The surface covered by this nanobody was a stretch of helices and adjoining loops on a DNA transformation competence protein from Helicobacter bizzozeronii. It mixed charged side chains with aromatic and small nonpolar ones. All structures and binding effects described here came from prediction, with none measured in the laboratory.

Target sequence: MLLPLKETQHHFVDFANQDKHYAIIQRADESITSNQALVRSLVGTYILNRESINHIDDQIRYESVRLQSSQKVWEVFENLVASKHSIYTNAKMDRDIKVINIALLKDSSAQNIASVQIVAKLFYEGKPTYEKRYHITLSYAFNTPKLDYEPMPKNPTGFEVNAYSIVELSPLKNP

Starting nanobody: EVQLVESGGGLVQAGGSLRLSCVASGITFSGRAQAWYRQPPGNERDWVATINKDRIKYADSVKGRFTVSRDNAKNTLYLQMNSLEPEDTATYYCWDASRFIWGQGTLVTVSS

Co-folded model of the target and the binder:
Amino acid sequence: MLLPLKETQHHFVDFANQDKHYAIIQRADESITSNQALVRSLVGTYILNRESINHIDDQIRYESVRLQSSQKVWEVFENLVASKHSIYTNAKMDRDIKVINIALLKDSSAQNIASVQIVAKLFYEGKPTYEKRYHITLSYAFNTPKLDYEPMPKNPTGFEVNAYSIVELSPLKNP
Amino acid sequence: EVQLVESGGGLVQAGGSLRLSCVASGITFSGRAQAWYRQPPGNERDWVATINKDRIKYADSVKGRFTVSRDNAKNTLYLQMNSLEPEDTATYYCWDASRFIWGQGTLVTVSS
Repeated sequence: MLLPLKETQHHFVDFANQDKHYAIIQRADESITSNQALVRSLVGTYILNRESINHIDDQIRYESVRLQSSQKVWEVFENLVASKHSIYTNAKMDRDIKVINIALLKDSSAQNIASVQIVAKLFYEGKPTYEKRYHITLSYAFNTPKLDYEPMPKNPTGFEVNAYSIVELSPLKNP
Repeated sequence: EVQLVESGGGLVQAGGSLRLSCVASGITFSGRAQAWYRQPPGNERDWVATINKDRIKYADSVKGRFTVSRDNAKNTLYLQMNSLEPEDTATYYCWDASRFIWGQGTLVTVSS
């Protein structure tokens, strides 16, 4: 049965991410994302996958980001990681992400918007170098998932980020 | 399955030339960003050059000596290395940004 489903009376196994074979989901109707906890989890996971750098599972995490991004959003990330000064390809740099809050909004046009604050801690050769705060604004939608013959579908919820903006916040205590 | 396979490395005398190839399967290089990196023995991996659509950029240490090209029909990225110096000794890696994937590398040794 394709997701998102309009009925909760049919218990469907749905996958929350690509490395799990099951998920628990309540149905949503066409007018809302009725499970705000699920949406916050999808938004938070997307940001963690996109913004973290650890050189262990980066390819797997970025593949999830690609599958959950519109072409425009993905191409912006692709250009960022391919840039001359990219930290994403520096084997000595890691970046840990902590999601501070996620606010789910709808504007007057019924666009699904998330406003997210994160803290990013950068490490060089395993030692912390700086900690910065960012505000992320993104828009998202749920597309009809394409089921294929593989036993583990890669984007079963149809979650897609269609716009992504990240802005560094001013230091809290700037001497 | 997405895979990048480098070839063309070897031993060459200083002043010589080599051409490296990186053949992709499972992805298409055309219209995307690819790069060459190198890792000298005992050192960190260094950026060498990037091709993104029609823009090509080089590290200062290789400008004028190395040339990146891409044959989209063969889905192959090339690195032509001329006027090689012992400092160019490294394992050379192909990388694709669109799928964030590395090849296994090909060793280039430049002898005095």

Residues were numbered sequentially along each chain, without an antibody numbering scheme. In the starting model, the binder's CDR1 and CDR2 met target Glu78 and Asn79, while CDR3 reached from Asp58 to Thr89. Framework residues joined in at target Lys84, Thr89 and Lys92. Each design was made from, and compared with, the best one so far, called the parent.

## Design 1: R32Q/S98R

When R32Q/S98R was introduced, the predicted complex was far weaker. In the parent, Arg32 of CDR1 formed a salt bridge with target Glu78. Ser98 of CDR3 packed against the same glutamate and made a backbone hydrogen bond to target Trp74. The variant could not be placed on the target with confidence. Glutamine removed the charge that paired with Glu78, and arginine put a long cation near target Arg66, so either could have been responsible.

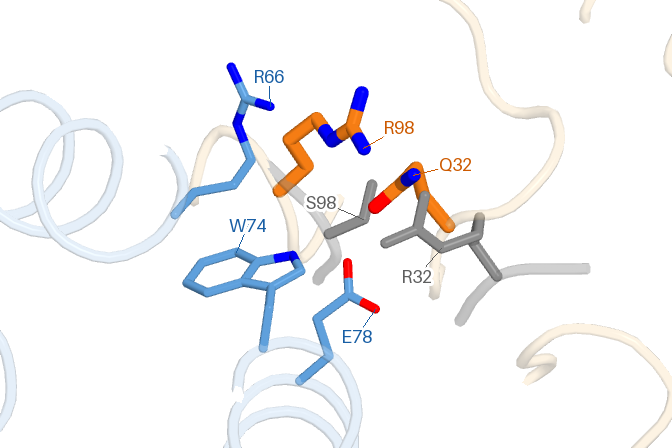
R32Q and S98R near target Arg66, Trp74 and Glu78, with old side chains in gray, new ones in orange and target residues in blue. These views use one predicted model apiece and draw its polar contacts as dashes; a bond that most other predictions lack is treated as absent in the text.

## Design 2: R32E/I101V

The binder bearing R32E/I101V was predicted to hold the target far less well than the parent, and no reliable binding mode emerged. Ile101 in CDR3 had only grazed target Gln59, so shortening it seemed the smaller change. Glutamate at 32 would have turned the attraction to target Glu78 into repulsion, the likelier cause.

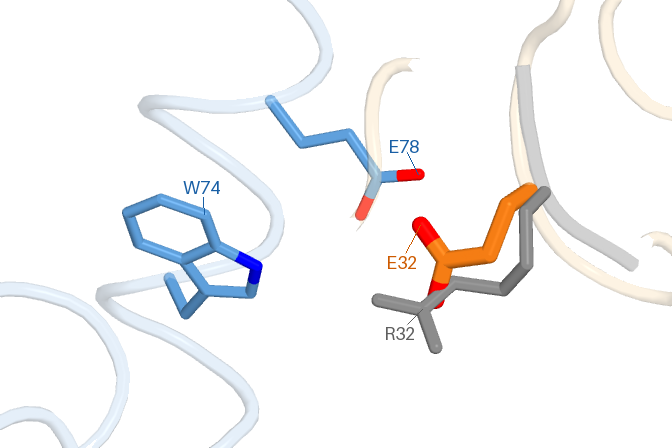
R32E beside target Trp74 and Glu78, with the variant laid onto the parent's pose.

## Design 3: S98D/F100L

Under S98D/F100L, the computed affinity fell sharply. The parent's Phe100, in CDR3, lay against target Asp58, Tyr62, Val81, Tyr88 and Thr89. Leucine kept the nonpolar character but lacked the broad, flat ring, while aspartate at 98 brought a negative charge close to target Glu78. With the variant's position uncertain, both remained plausible explanations.

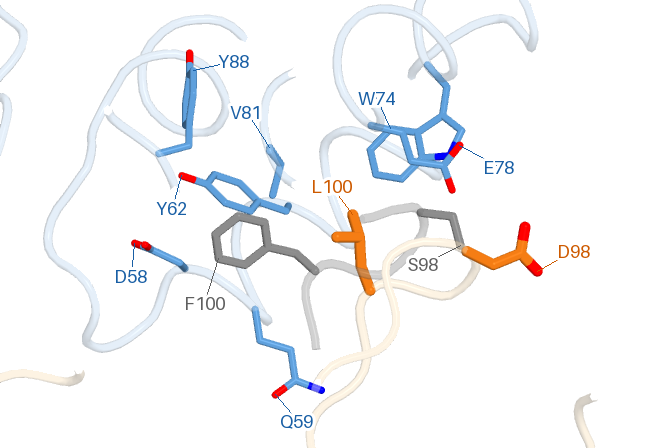
S98D and F100L among target Asp58, Gln59, Tyr62, Trp74, Glu78, Val81 and Tyr88.

## Design 4: N52T/R99E

For N52T/R99E, the prediction was much weaker binding than the parent's. Asn52 in CDR2 had hydrogen-bonded to target Asn79, a reach that threonine might not match. Arg99 in CDR3 had formed a salt bridge with target Glu63 and packed on Arg66 despite their like charges. Glutamate might have suited Arg66, but it would have faced another acid in Glu63. The model settled on no dependable arrangement.

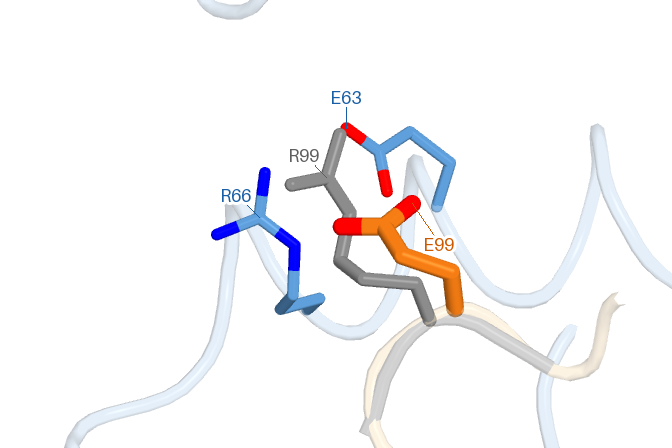
R99E near target Glu63 and Arg66, with the variant superimposed on the parent's pose.

## Design 5: S98D/I101V

On this prediction, S98D/I101V would make binding far weaker. The complex was again too uncertain to read. Since Ile101 had made so little contact with target Gln59, suspicion fell on Asp98, an acid replacing a serine that sat against target Glu78. Neither mutation was tried alone, so this remained an inference.

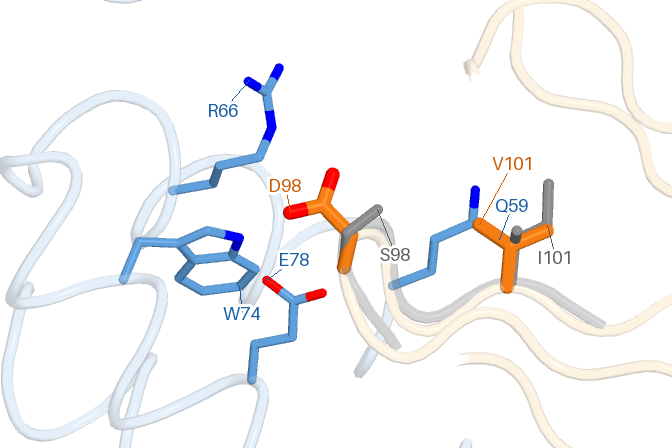
S98D and I101V with target Gln59, Arg66, Trp74 and Glu78, the variant overlaid on the parent's pose.

## Design 6: W95I/F100S

With W95I/F100S in place, the modelled complex was much weaker and had no convincing geometry. Trp95 in CDR3 had covered target Val81, Ala82 and Thr89, next to the surface under Phe100. Replacing both rings, one with a small polar serine, probably left much of this nonpolar patch uncovered.

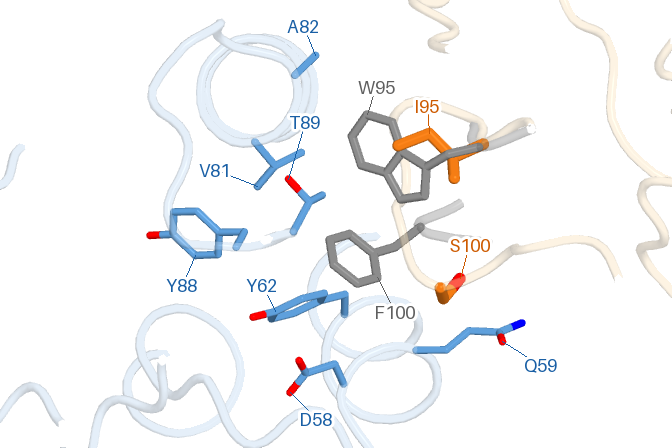
W95I and F100S, laid onto the parent's pose, against target Asp58, Gln59, Tyr62, Val81, Ala82, Tyr88 and Thr89.

## Design 7: N52G/F100Y

The nanobody carrying N52G/F100Y was expected to bind far worse than the parent. Glycine removed the side chain that had hydrogen-bonded to target Asn79. Tyrosine preserved the ring at 100 but added a hydroxyl, which would need room and a polar partner near target Tyr62 and Val81. No trustworthy complex was obtained to tell these effects apart.

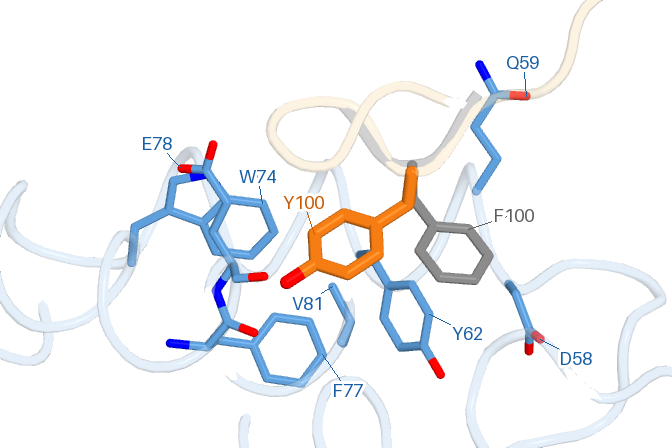
F100Y, placed in the parent's pose, among target Asp58, Gln59, Tyr62, Trp74, Phe77, Glu78 and Val81.

## Design 8: K57Q/S98N

Under K57Q/S98N, the predicted affinity rose. Lys57 in CDR2 had made no steady contact, whereas Gln57 brushed target Ser83 and Lys84. Asn98 hydrogen-bonded to target Trp74, which Ser98 had engaged through its backbone. Elsewhere, binder Thr50 gained packing on target Ala82, and Phe100 lost its contact with Tyr88.

A neutral amide at 98 could offer hydrogen bonds without putting a charge beside Glu78, and removing Lys57 may have eased repulsion from target Lys84. Their shares could not be separated, and both were carried into the new parent.

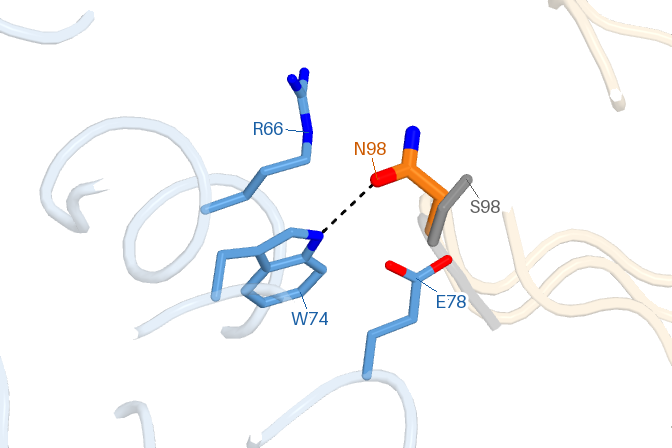
S98N beside target Arg66, Trp74 and Glu78.

## Design 9: N98A/R99H

The computed verdict on N98A/R99H was a large loss of binding. Ala98 gave up the hydrogen bond to target Trp74 and made a backbone one to Arg66 instead. His99, shorter than arginine and mostly neutral, lost the salt bridge to Glu63 and only skimmed Gln59 and Arg66. Binder Ile101 also came off Gln59. Losing neighboring polar anchors together probably loosened CDR3.

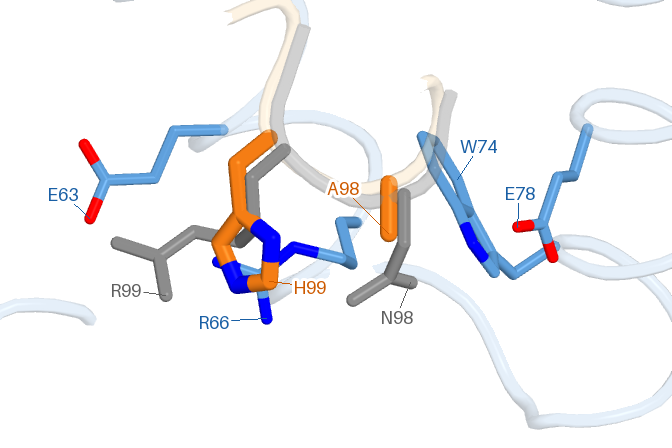
N98A and R99H with target Glu63, Arg66, Trp74 and Glu78.

## Design 10: K53R/F100V

By this prediction, K53R/F100V would weaken binding greatly. Lys53 in CDR2 had made only glancing contact with target Glu75, and arginine retained its charge. Phe100 had rested on target Gln59, Tyr62, Phe77 and Val81 in this parent, a span that valine was probably too short to fill. The variant found no well-defined place on the target.

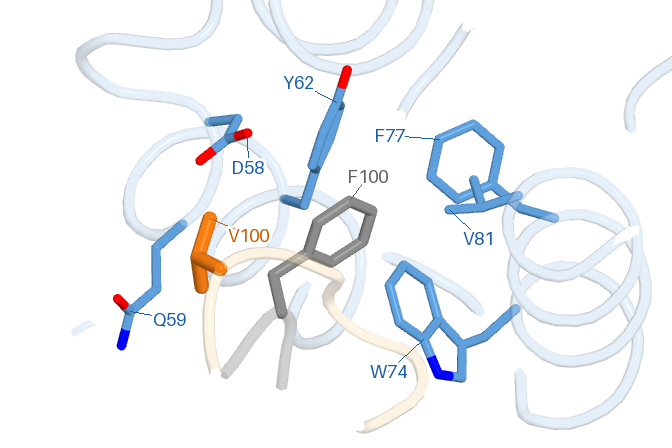
F100V, overlaid on the parent's pose, with target Asp58, Gln59, Tyr62, Trp74, Phe77 and Val81.

## Design 11: R32I/R99Q

When R32I/R99Q was introduced, the predicted association was far weaker, with no credible pose. The binder's Arg32 and Arg99 had paired with target Glu78 and Glu63, respectively. Neither isoleucine nor glutamine could form a salt bridge, which suggested that the binder needed positive charge toward at least one of these acids.

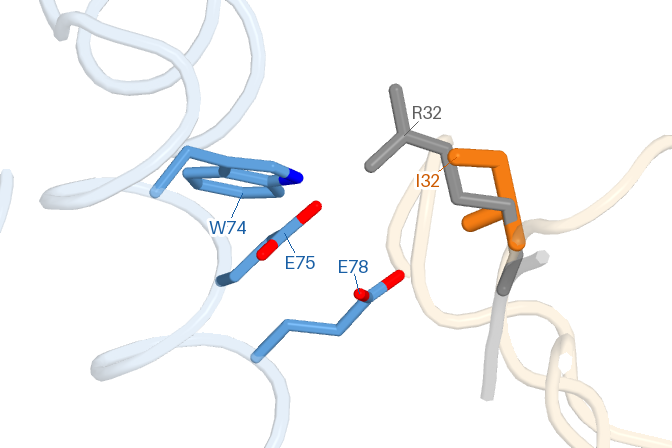
R32I near target Trp74, Glu75 and Glu78.

## Design 12: R32G/K53R

The binder with R32G/K53R was modelled as binding worse than the parent. Gly32 lost the salt bridge and packing on target Glu78, keeping only a faint contact. Arg53, in place of a lysine that had grazed Glu75, formed its own salt bridge with Glu78 and hydrogen-bonded to Asn79. This substitute pairing may have limited the damage, but binder Thr50 lost its hold on target Ala82, as did Ile101 on Gln59.

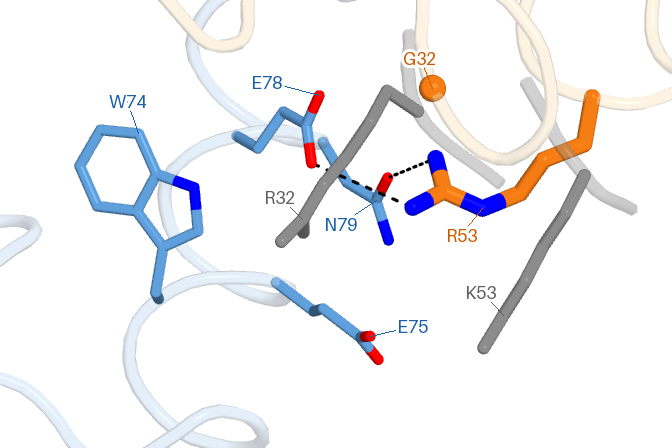
R32G and K53R around target Trp74, Glu75, Glu78 and Asn79.

## Design 13: A33K/Y58W

Under A33K/Y58W, the expected affinity dropped steeply, and the binder's placement became unreliable. Ala33 in CDR1 had sat against target Glu78 and hydrogen-bonded to it through the backbone. Lysine offered a complementary charge but may have been too large for so close an approach. Binder Tyr58 in CDR2 had scarcely met target Lys84, so the contacts said little about tryptophan there.

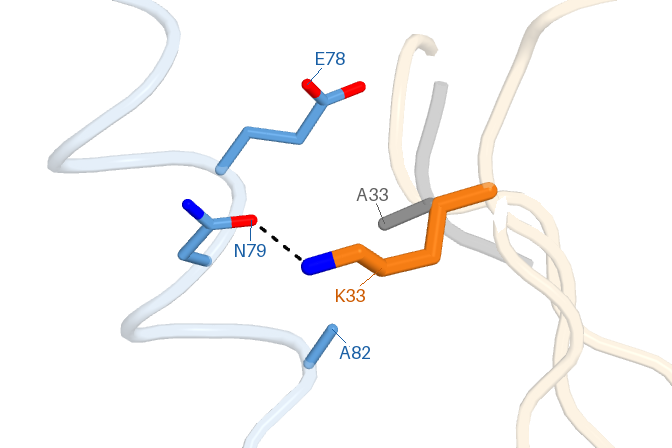
A33K beside target Glu78, Asn79 and Ala82.

## Design 14: R32Y/N98H

For R32Y/N98H, binding was predicted to be weaker than the parent's. Tyr32 still packed on target Glu78 but could not form the salt bridge. His98 kept a hydrogen bond to Trp74 and added one to Glu78. These neutral contacts apparently did not make up for the lost ion pair, although a cost from histidine itself was not excluded.

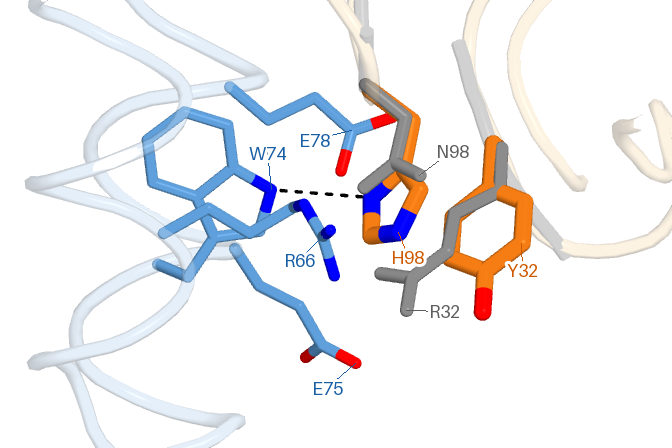
R32Y and N98H with target Arg66, Trp74, Glu75 and Glu78.

## Design 15: R55K/W95F

On this prediction, R55K/W95F would make binding far stronger. Neither arginine nor lysine at 55, in CDR2, contacted the target steadily. Phe95 kept tryptophan's packing on target Val81 and Thr89 but no longer reached Ala82. Binder Ala97 now packed on Glu78 and Val81, and framework Glu44 gained a hydrogen bond to target Tyr124, while binder Asp60 lost a salt bridge with Lys84.

The smaller ring may have let CDR3 settle closer to the helix, though an indirect effect of R55K remained possible. This design became the parent.

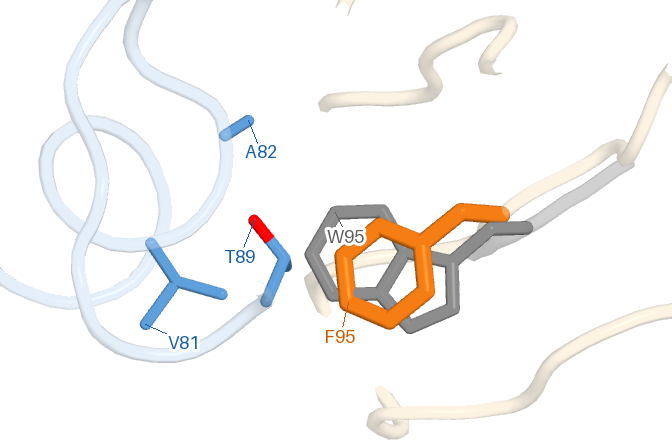
W95F against target Val81, Ala82 and Thr89.

## Design 16: R32K/T50M

When R32K/T50M was introduced, the predicted complex was about as tight as the parent's. Lys32 kept the positive charge but only grazed target Glu78, without a salt bridge. Met50 in CDR2 still packed on Ala82 but lost threonine's hydrogen bond to that residue's backbone. Framework Trp47 picked up such a bond and packed on target Ser83, possibly offsetting the losses. The parent was kept.

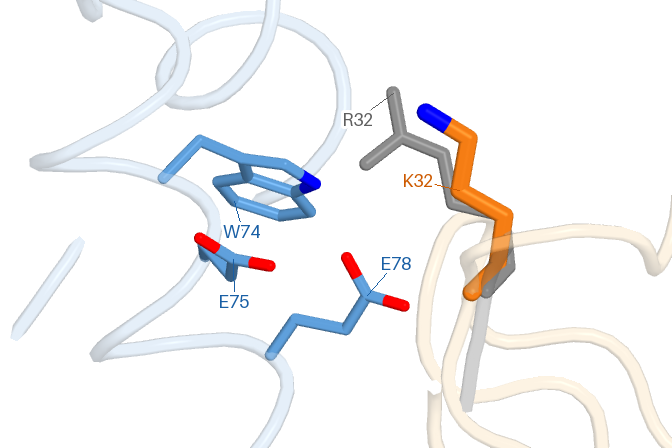
R32K near target Trp74, Glu75 and Glu78.

## The best design and what the target favored

Design 15 was the best overall. It carried R55K/K57Q/W95F/S98N and was predicted to bind far better than the starting nanobody, with a confidently modelled interface.

Final sequence: EVQLVESGGGLVQAGGSLRLSCVASGITFSGRAQAWYRQPPGNERDWVATINKDKIQYADSVKGRFTVSRDNAKNTLYLQMNSLEPEDTATYYCFDANRFIWGQGTLVTVSS

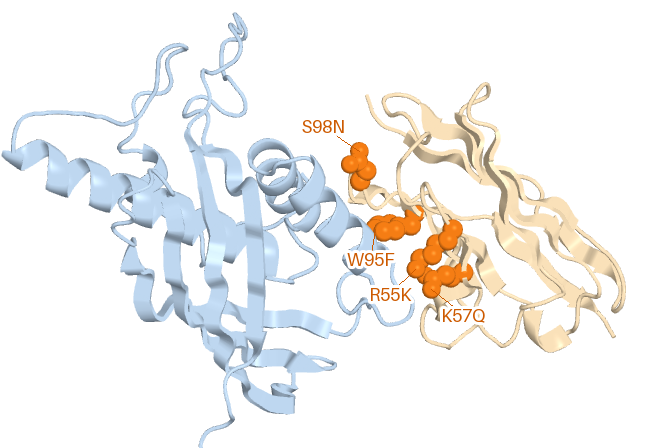
The final complex, with the target in pale blue, the binder in pale orange and the side chains that differ from the start as orange spheres.

The predictions favored positive charge toward the target's acidic helical face. Binder Arg32 paired with Glu78, Arg99 with Glu63 and, in the final model, Lys53 with Glu75. Lysine at 32 was tolerated alongside T50M, so charge near Glu78 may have mattered more than that particular salt bridge. Close to Glu78 and Trp74, the preferred side chains were a small alanine at 33 and a neutral, hydrogen-bonding asparagine at 98.

Over the target's nonpolar patch, the models favored phenylalanine at 95, on Val81 and Thr89, and at 100, on Tyr62, Val81 and Tyr88. Around these, binder Thr50 and Asn52 hydrogen-bonded to Ala82 and Asn79. Framework Tyr37 and Trp102 met Thr89, Trp47 met Lys84 and Glu44 paired with Lys92, though these framework positions were never varied.

Because mutations always came in pairs, each preference was an inference. The predictions argued against neutral or acidic residues at 32 and 99, either charge at 98, a long side chain at 33, and replacing Phe100, even with leucine or tyrosine.